Interviewer: The target is the archaeal hydrogenase maturation factor HypA: MVHEWALAESIVKTVLDIAKERKIKSVLSVEIAIGQLQQIELDILKDALNELKRGTLLEKAKFIFVEEEAEFQCRNCNNIWKFSDVKKDLKADEAEAIHFIPELAHVFIKCPRCGSPDFIVLKGRGIRISAIRGVTNGSPSFDNS

The starting antibody Fv, numbered sequentially along each chain, is: VH: QVQLQESGPGLVKPSETLSLTCTVSGFSLDVYSYHWVRQAPGKGLEWLGVIFFDGRTHYNTPFTSRLTISVDTSKNQFSLKLSSVTAADTAVYYCARLDLSSFAHWGQGTLVTVSS VL: EIVLTQSPDFQSVTPKEKVTITCRASQSVRYNLHWYQQKPDQSPKLLIKHAALLESGIPSRFSGSGSGTDFTLTINSLEAEDAATYYCQQSSGYPYTFGQGTKLEIK

The two are predicted to dock like this:
């Protein structure tokens, strides 16, 4: 609850700052990339974003959510792999558990090359603004952040 | 730092128009909505109305016939005009910015007294 | 119009004690309920936004809770500087409305 509202506030303020800097007159959409391993209550985040945009330049903007796939690097053999590379080797409840408690990745996932459970997460954590689509005086504009 | 400051006459005669200006510094007017709130002496806070980033307005029901809120983006100012004032309009008038659904930034307030 | 009713209207409290102030809305405002502190001759100061989110720079002894129609502002271990009038405010719909205020004094 409080985490998602604080995050939503940060997102809306950032988009408004970018829109002001880029002289965007109408924001059409905001694309938000959510890391596959990011622990977040998406419905709460959506509700917060829709409330916080009211009365601002974003009032009519649509929020679009996309998933950023997790990537890992083995500390033992330096192999790099994606979550999809090992997902079929997981039971359904294990994959779902990682979704809700990302730290469980270290319990269920091993390097597909050497079998080591010792790896780092390269991608798949965090939330970022990946695109802003809007209109300036006569032209649509696009910004990746 | 966003700062708001009210200015205008502190004394207005009955039946005349109360006119106030809020000067905003540290941020432009064209992104957020800006509001007027008043407080009669010894009383609570009363929301008067809003001007949005795009110039639309919305007024509290009792004031729809008397209140005008306007903006001058070139001066980074917004204004309040309240016509046909009576002693009941004596209050401290605040301008405020709505910062994502809450009033995080307020002016210092200016007392306007309606008296002959 | 959404009416906000605060309770109590007035409270005199011993320093270091816990203070609870309630705000009841006449219809659901979900989480669109905010709390302000106002000292004599000063502008209102935002304390709590969205029912429970502490504004930056506000001491952690202040907290908020609730959703829908029933909301609470809590001050854990009251300080002398907390003597003020407290208002709840809803932003769920126009017109925006404030509670009638709760005056808090230190014994």
């Amino acid at each position: 609850m409080v985490h998602e509202w604080a995050l939503a506030e940060s997102i809306v303020k950032t988009v408004l700052d970018i829109a002001k800097e880029r002289k965007i007159k109408s924001v059409l959409s905001v694309e938000i990339a959510i890391g596959q391993l990011q622990q977040i209550e998406l419905d709460i985040l959506k509700d917060a974003l829709n409330e916080l945009k009211r009365g601002t330049l974003l009032e009519k903007a649509k929020f679009i959510f996309v998933e950023e796939e997790a990537e890992f690097q083995c500390r033992n053999c330096n192999n790099i792999w994606k979550f999809s590379d090992v997902k079929k080797d997981l039971k359904a409840d294990e994959a779902e558990a990682i979704h809700f408690i990302p730290e469980l990745a270290h319990v269920f996932i091993k390097c597909p090359r050497c079998g080591s459970p010792d790896f780092i997460v390269l991608k798949g954590r965090g939330i970022r603004i990946s695109a802003i689509r809007g209109v300036t005086n006569g032209s649509p504009s696009f910004d990746n952040s | 730092q966003v700062q708001l400051q009210e200015s205008g006459p502190g004394l207005v005669k009955p039946s005349e128009t109360l006119s106030l200006t809020c000067t905003v510094s540290g941020f432009s007017l064209d992104v957020y909505s800006y509001h007027w709130v008043r407080q009669a002496p010894g009383k609570g806070l009363e929301w008067l109305g809003v001007i949005f980033f795009d110039g639309r307005t919305h007024y509290n029901t009792p004031f729809t016939s008397r209140l005008t809120i306007s903006v001058d983006t070139s001066k980074n100012q917004f204004s309040l005009k309240l016509s046909s004032v009576t002693a009941a309009d004596t209050a401290v008038y605040y301008c405020a910015r709505l910062d994502l659904s809450s009033f995080a930034h307020w002016g210092q307030g200016t007392l306007v007294t309606v008296s002959s | 119009e959404i009416v906000l009713t605060q309770s109590p209207d007035f409270q005199s409290v011993t320093p270091k004690e816990k203070v609870t102030i309630t705000c009841r809305a006449s219809q659901s405002v979900r989480y669109n309920l905010h709390w302000y502190q106002q000292k004599p001759d000063q502008s209102p100061k935002l304390l709590i936004k969205h029912a429970a989110l502490l504004e930056s720079g506000i001491p952690s002894r202040f907290s908020g809770s609730g959703s829908g129609t029933d909301f609470t502002l809590t001050i854990n271990s009251l300080e002398a500087e907390d003597a003020a009038t407290y208002y709840c405010q809803q932003s769920s719909g126009y017109p925006y409305t404030f509670g009638q205020g709760t005056k808090l004094e230190i014994k």

Designer: All structures and changes in binding described here are predictions, not measurements.

Interviewer: Round one pairs heavy-chain H:S28N with light-chain L:L53Y. What happens?

Designer: H:S28 grazes target K20, and L:L53 rests against target A6. The pair is predicted to be strongly deleterious, and no reliable pose emerges. Tyrosine may be too bulky beside A6, but neither swap can be singled out.

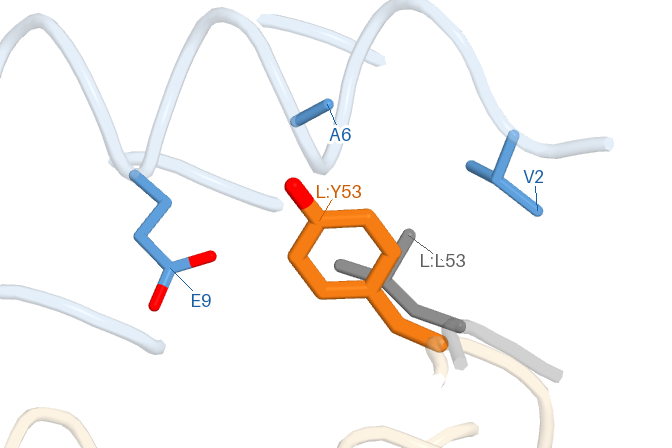
L:L53Y near target V2, A6 and E9, with the old side chain gray, the new one orange and target residues blue. In every panel, a dashed line is a polar contact in that particular model; the description keeps to bonds found in a majority of the models.

Interviewer: What about L:N32R with L:G93R?

Designer: L:N32 hydrogen-bonds to target E51, while L:G93 has no stable contact. Predicted affinity is lower. The pose is uncertain, though two added positive charges might sit poorly near target R54.

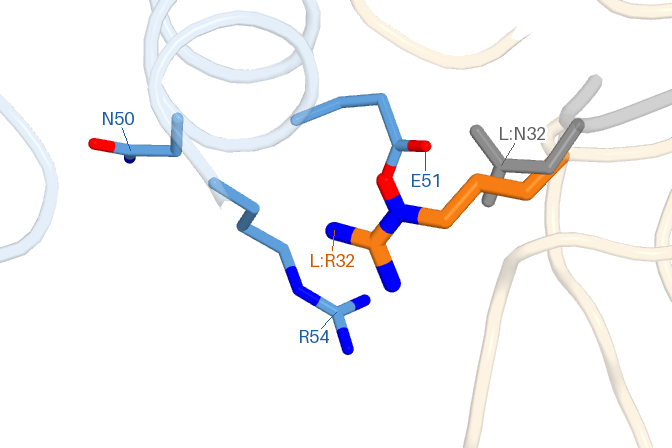
L:N32R beside target N50, E51 and R54.

Interviewer: And L:H50F alone?

Designer: L:H50 lies against target W5 and L52. The variant outperforms the start in silico and becomes the parent for subsequent swaps. Phenylalanine keeps both contacts, and its nonpolar ring probably suits these hydrophobic neighbours better than polar histidine does.

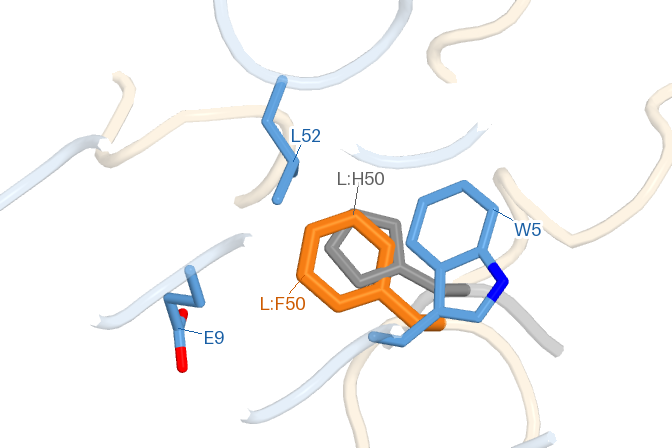
L:H50F with target W5, E9 and L52.

Interviewer: How do H:Y32F and H:F52N fare together?

Designer: H:Y32 touches target L16, and H:F52 covers target G55. This is a much poorer predicted binder, with no dependable pose. One swap removes a hydroxyl and the other a ring, and this round cannot separate their effects.

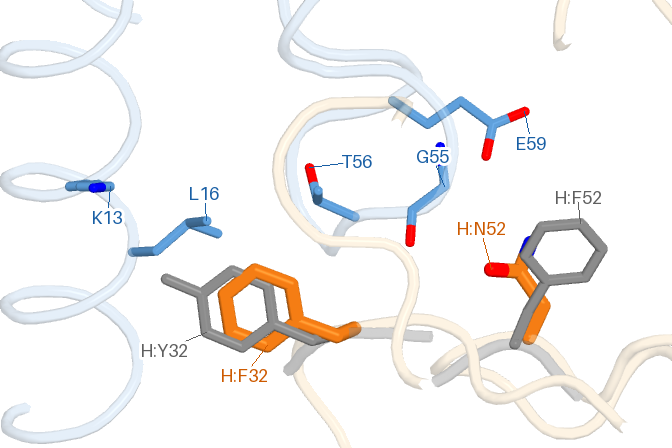
H:Y32F and H:F52N with target K13, L16, G55, T56 and E59.

Interviewer: Round five combines H:F52A and L:S91D. What follows?

Designer: H:F52 sits on target G55, and L:S91 makes a backbone hydrogen bond with target R54. The pair scores below the parent in the predictions. Aspartate could attract arginine in principle, but without a trustworthy pose the cause of the drop stays open.

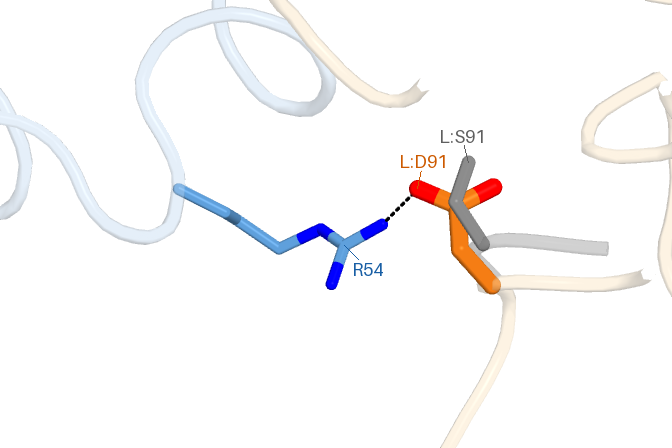
L:S91D beside target R54.

Interviewer: What comes of H:V31F with H:L100F?

Designer: H:V31 meets target L16 and K20, while H:L100 nestles among target E9, V12, K13 and L52. Predicted affinity is far lower. The new contacts are unresolved, but larger, rigid rings may crowd the target's helix.

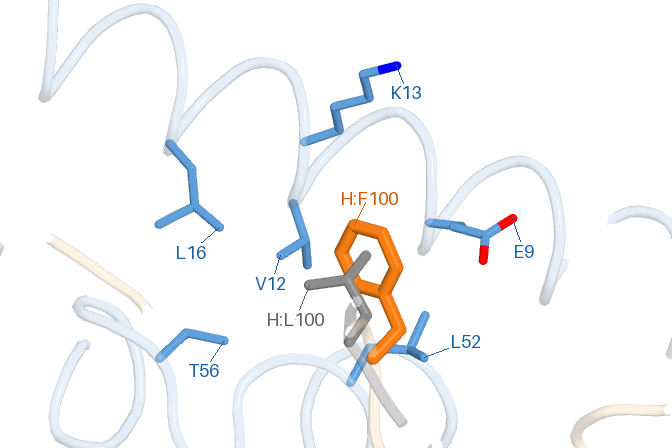
H:L100F among target E9, V12, K13 and L52.

Interviewer: And the single swap L:L53M?

Designer: The leucine contacts target A6. The swap is predicted to be neutral, so the parent stays. Methionine touches A6 too, suggesting that either aliphatic side chain can serve there.

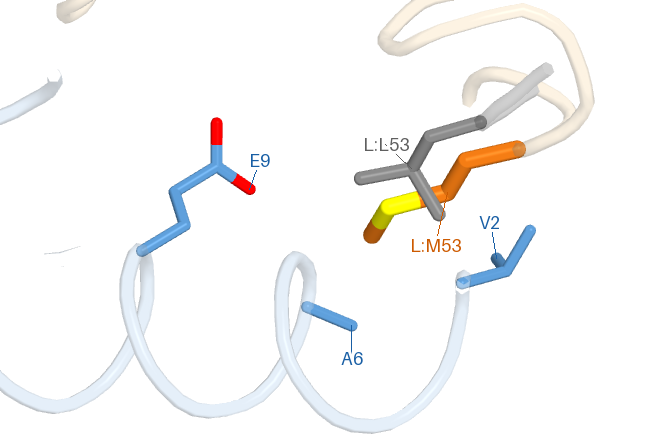
L:L53M near target V2, A6 and E9.

Interviewer: What does L:S92W do?

Designer: The serine only brushes target R54. The variant underperforms in silico and cannot be placed reliably. Even a residue with little target contact may lack room for tryptophan.

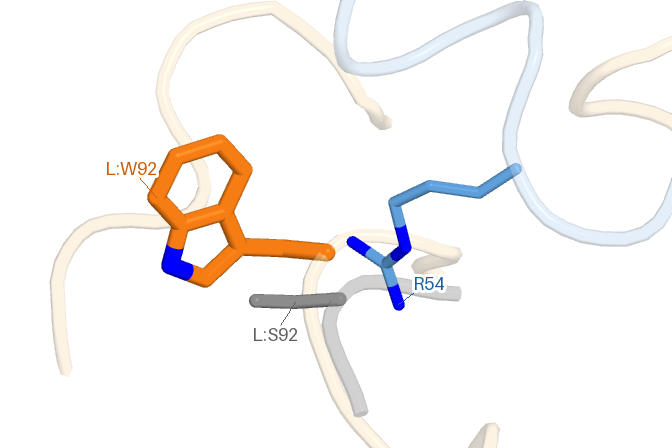
L:S92W next to target R54.

Interviewer: Round nine brings H:L100Y and L:S91T. How does it compare?

Designer: H:L100 fits between target E9, V12, K13 and L52, and L:S91 has its backbone bond with target R54. Predicted binding falls far below the parent's, with no clear pose. Tyrosine could overfill the leucine's space, or branched threonine could disturb its loop.

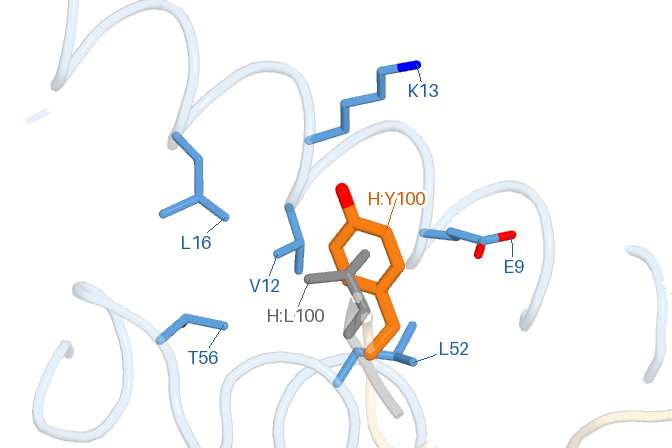
H:L100Y among target E9, V12, K13 and L52.

Interviewer: What about H:F27D plus H:F53Y?

Designer: H:F27 has no persistent target contact, and H:F53 leans on target T56 and L57. The pair is predicted to be beneficial and becomes the parent. H:D27 forms a salt bridge with target K20, while H:Y53 keeps the ring's contacts and adds target G55. Either or both could explain the gain.

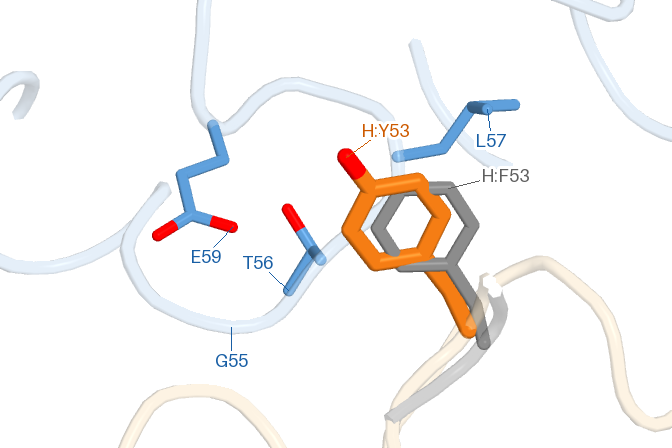
H:F53Y against target G55, T56, L57 and E59.

Interviewer: How does that parent take H:Y32D and L:S92Q?

Designer: H:Y32 rests on target L16, and L:S92 skims target R54. The result is a far poorer predicted binder. No pose is convincing, but putting a charge in place of a ring beside leucine plausibly costs hydrophobic contact. The glutamine may contribute too.

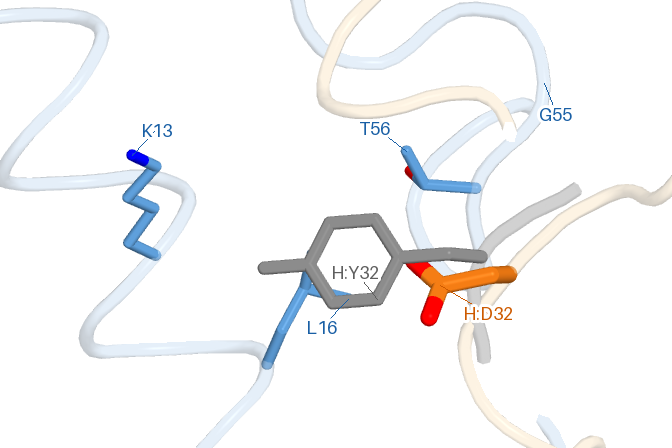
H:Y32D near target K13, L16, G55 and T56.

Interviewer: And H:V31F with L:F50H?

Designer: H:V31 touches target L16 and K20 and shares a backbone-to-backbone hydrogen bond with target L57. L:F50 spans target W5 and L52. The pair underperforms in silico. H:F31 contacts all three of valine's partners but loses the hydrogen bond, and L:H50 touches only W5. Round three suggests histidine explains at least part of the drop.

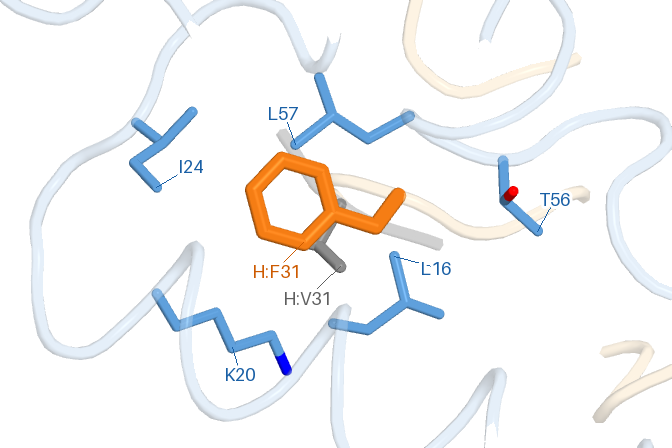
H:V31F with target L16, K20 and L57.

Interviewer: Round thirteen is H:D27W alone. What changes?

Designer: The aspartate pairs with target K20. Predicted affinity is lower after the swap. Tryptophan lies against target D17 and K20, but the salt bridge goes, as do the hydrogen bonds from L:N32 to target E51 and L:S91 to target R54. Charge pairing seems more useful here than bulk.

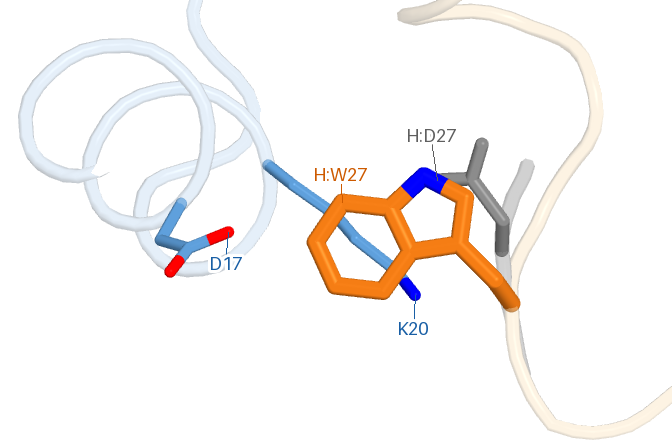
H:D27W beside target D17 and K20.

Interviewer: What happens with H:L100K?

Designer: The leucine is surrounded by target E9, V12, K13 and L52. This lone swap is predicted to be severely deleterious, leaving no credible pose. The likely problem is burying a charge beside nonpolar V12 and L52, with positive K13 nearby.

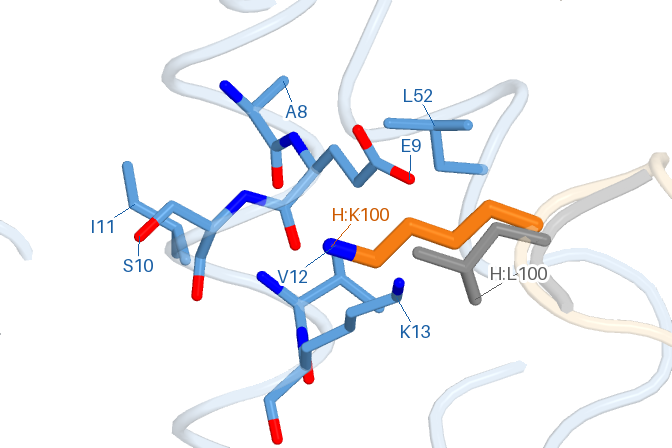
H:L100K laid onto the parent's pose, near target E9, V12, K13 and L52.

Interviewer: And H:R56Y together with L:F50V?

Designer: H:R56 forms a salt bridge with target E59, and L:F50 presses against target W5 and L52. The variant scores far below the parent in silico. Its geometry is uncertain, but tyrosine cannot keep the charge pair, and valine may be too short to replace the ring.

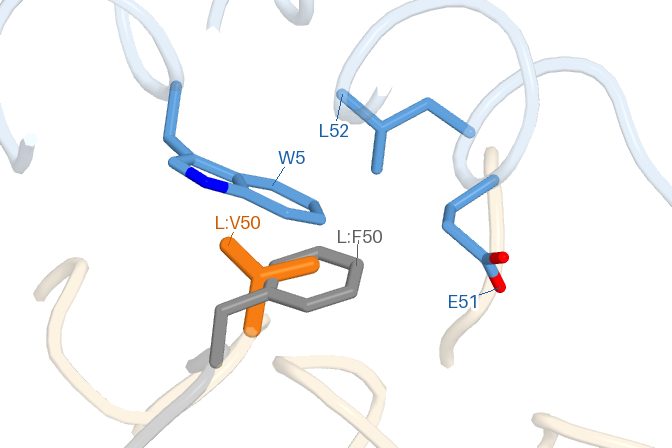
L:F50V with target W5, E51 and L52.

Interviewer: Suppose L:F50V comes with H:L100R?

Designer: L:F50 again starts on target W5 and L52, and H:L100 on target E9, V12, K13 and L52. The combination is a poorer predicted binder. Arginine keeps the leucine's neighbours and adds a salt bridge to E9, and L:K49 is no longer close to the like-charged K13. However, L:V50 reaches only W5. That loss, or the cost of burying arginine, may outweigh the electrostatic gains.

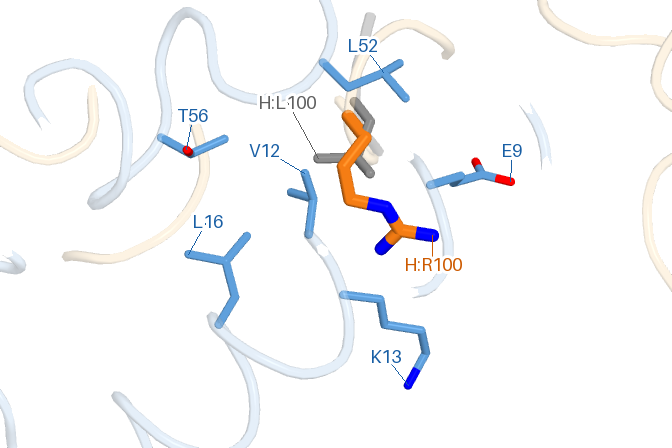
H:L100R among target E9, V12, K13 and L52.

Interviewer: What about H:F52N with H:S101L?

Designer: H:F52 lies over target G55, and H:S101 lightly touches target E51 and R54. Predicted affinity is higher, and both swaps are kept. H:L101 settles against R54, while H:N52 only grazes target G55, T56 and E59. L:S92 gains a backbone hydrogen bond with R54, and L:N32 loses its bond to E51. Closer packing around R54 may help, though neither swap is isolated. Since H:F52N is tolerated here, suspicion in round four shifts toward H:Y32F, albeit on a different parent.

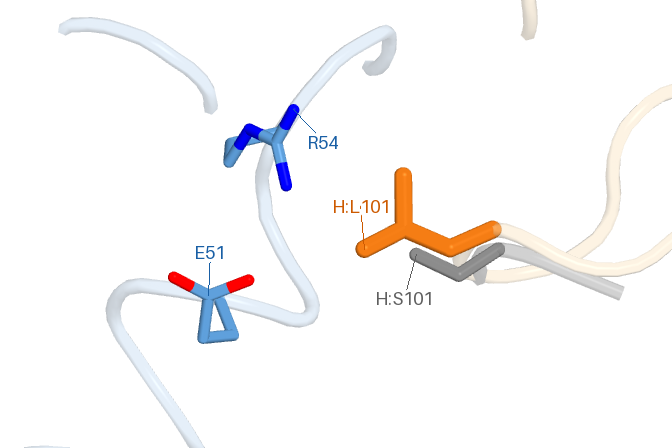
H:S101L beside target E51 and R54.

Interviewer: Which design ranks highest overall?

Designer: That one, carrying H:F27D, H:F52N, H:F53Y, H:S101L and L:H50F: VH: QVQLQESGPGLVKPSETLSLTCTVSGDSLDVYSYHWVRQAPGKGLEWLGVINYDGRTHYNTPFTSRLTISVDTSKNQFSLKLSSVTAADTAVYYCARLDLLSFAHWGQGTLVTVSS VL: EIVLTQSPDFQSVTPKEKVTITCRASQSVRYNLHWYQQKPDQSPKLLIKFAALLESGIPSRFSGSGSGTDFTLTINSLEAEDAATYYCQQSSGYPYTFGQGTKLEIK

It is a far better predicted binder than the start, and its interface is modelled with moderate confidence.

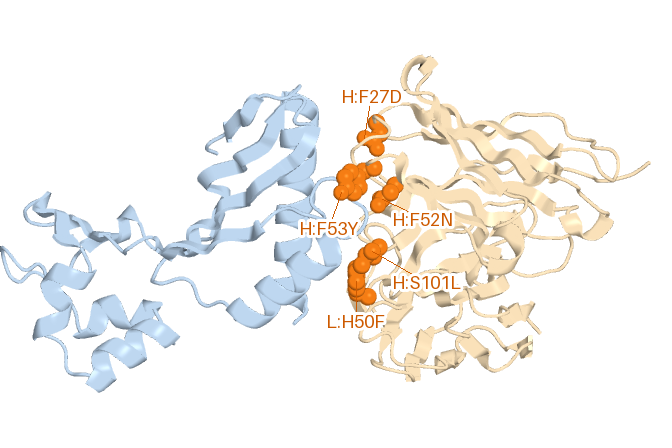
The whole final complex, with the target pale blue, the binder pale orange and side chains that differ from the start as orange spheres.

Interviewer: So what does HypA want from a binder?

Designer: The predictions favor well-sized hydrophobic side chains against its helices: H:L100 by target V12 and L52, aromatic L:F50 on target W5 and L52, and H:V31 and H:Y32 on target L16. Single swaps support the first two most directly.

Along the target's loop, they favor H:Y53 across G55 to L57 and H:L101 against R54, though each arrives with a second swap. Backbone hydrogen bonds from H:V31, H:S33, L:S91 and L:S92 also hold that loop. Complementary charges complete the site: H:D27 with target K20, L:R30 with target D47 and E51, and L:K49 with target E9.

The predictions disfavor lysine in place of H:L100 and tryptophan in place of H:D27 or L:S92. Paired swaps argue, less firmly, against rings or arginine at H:L100, replacing H:Y32, and shrinking L:F50.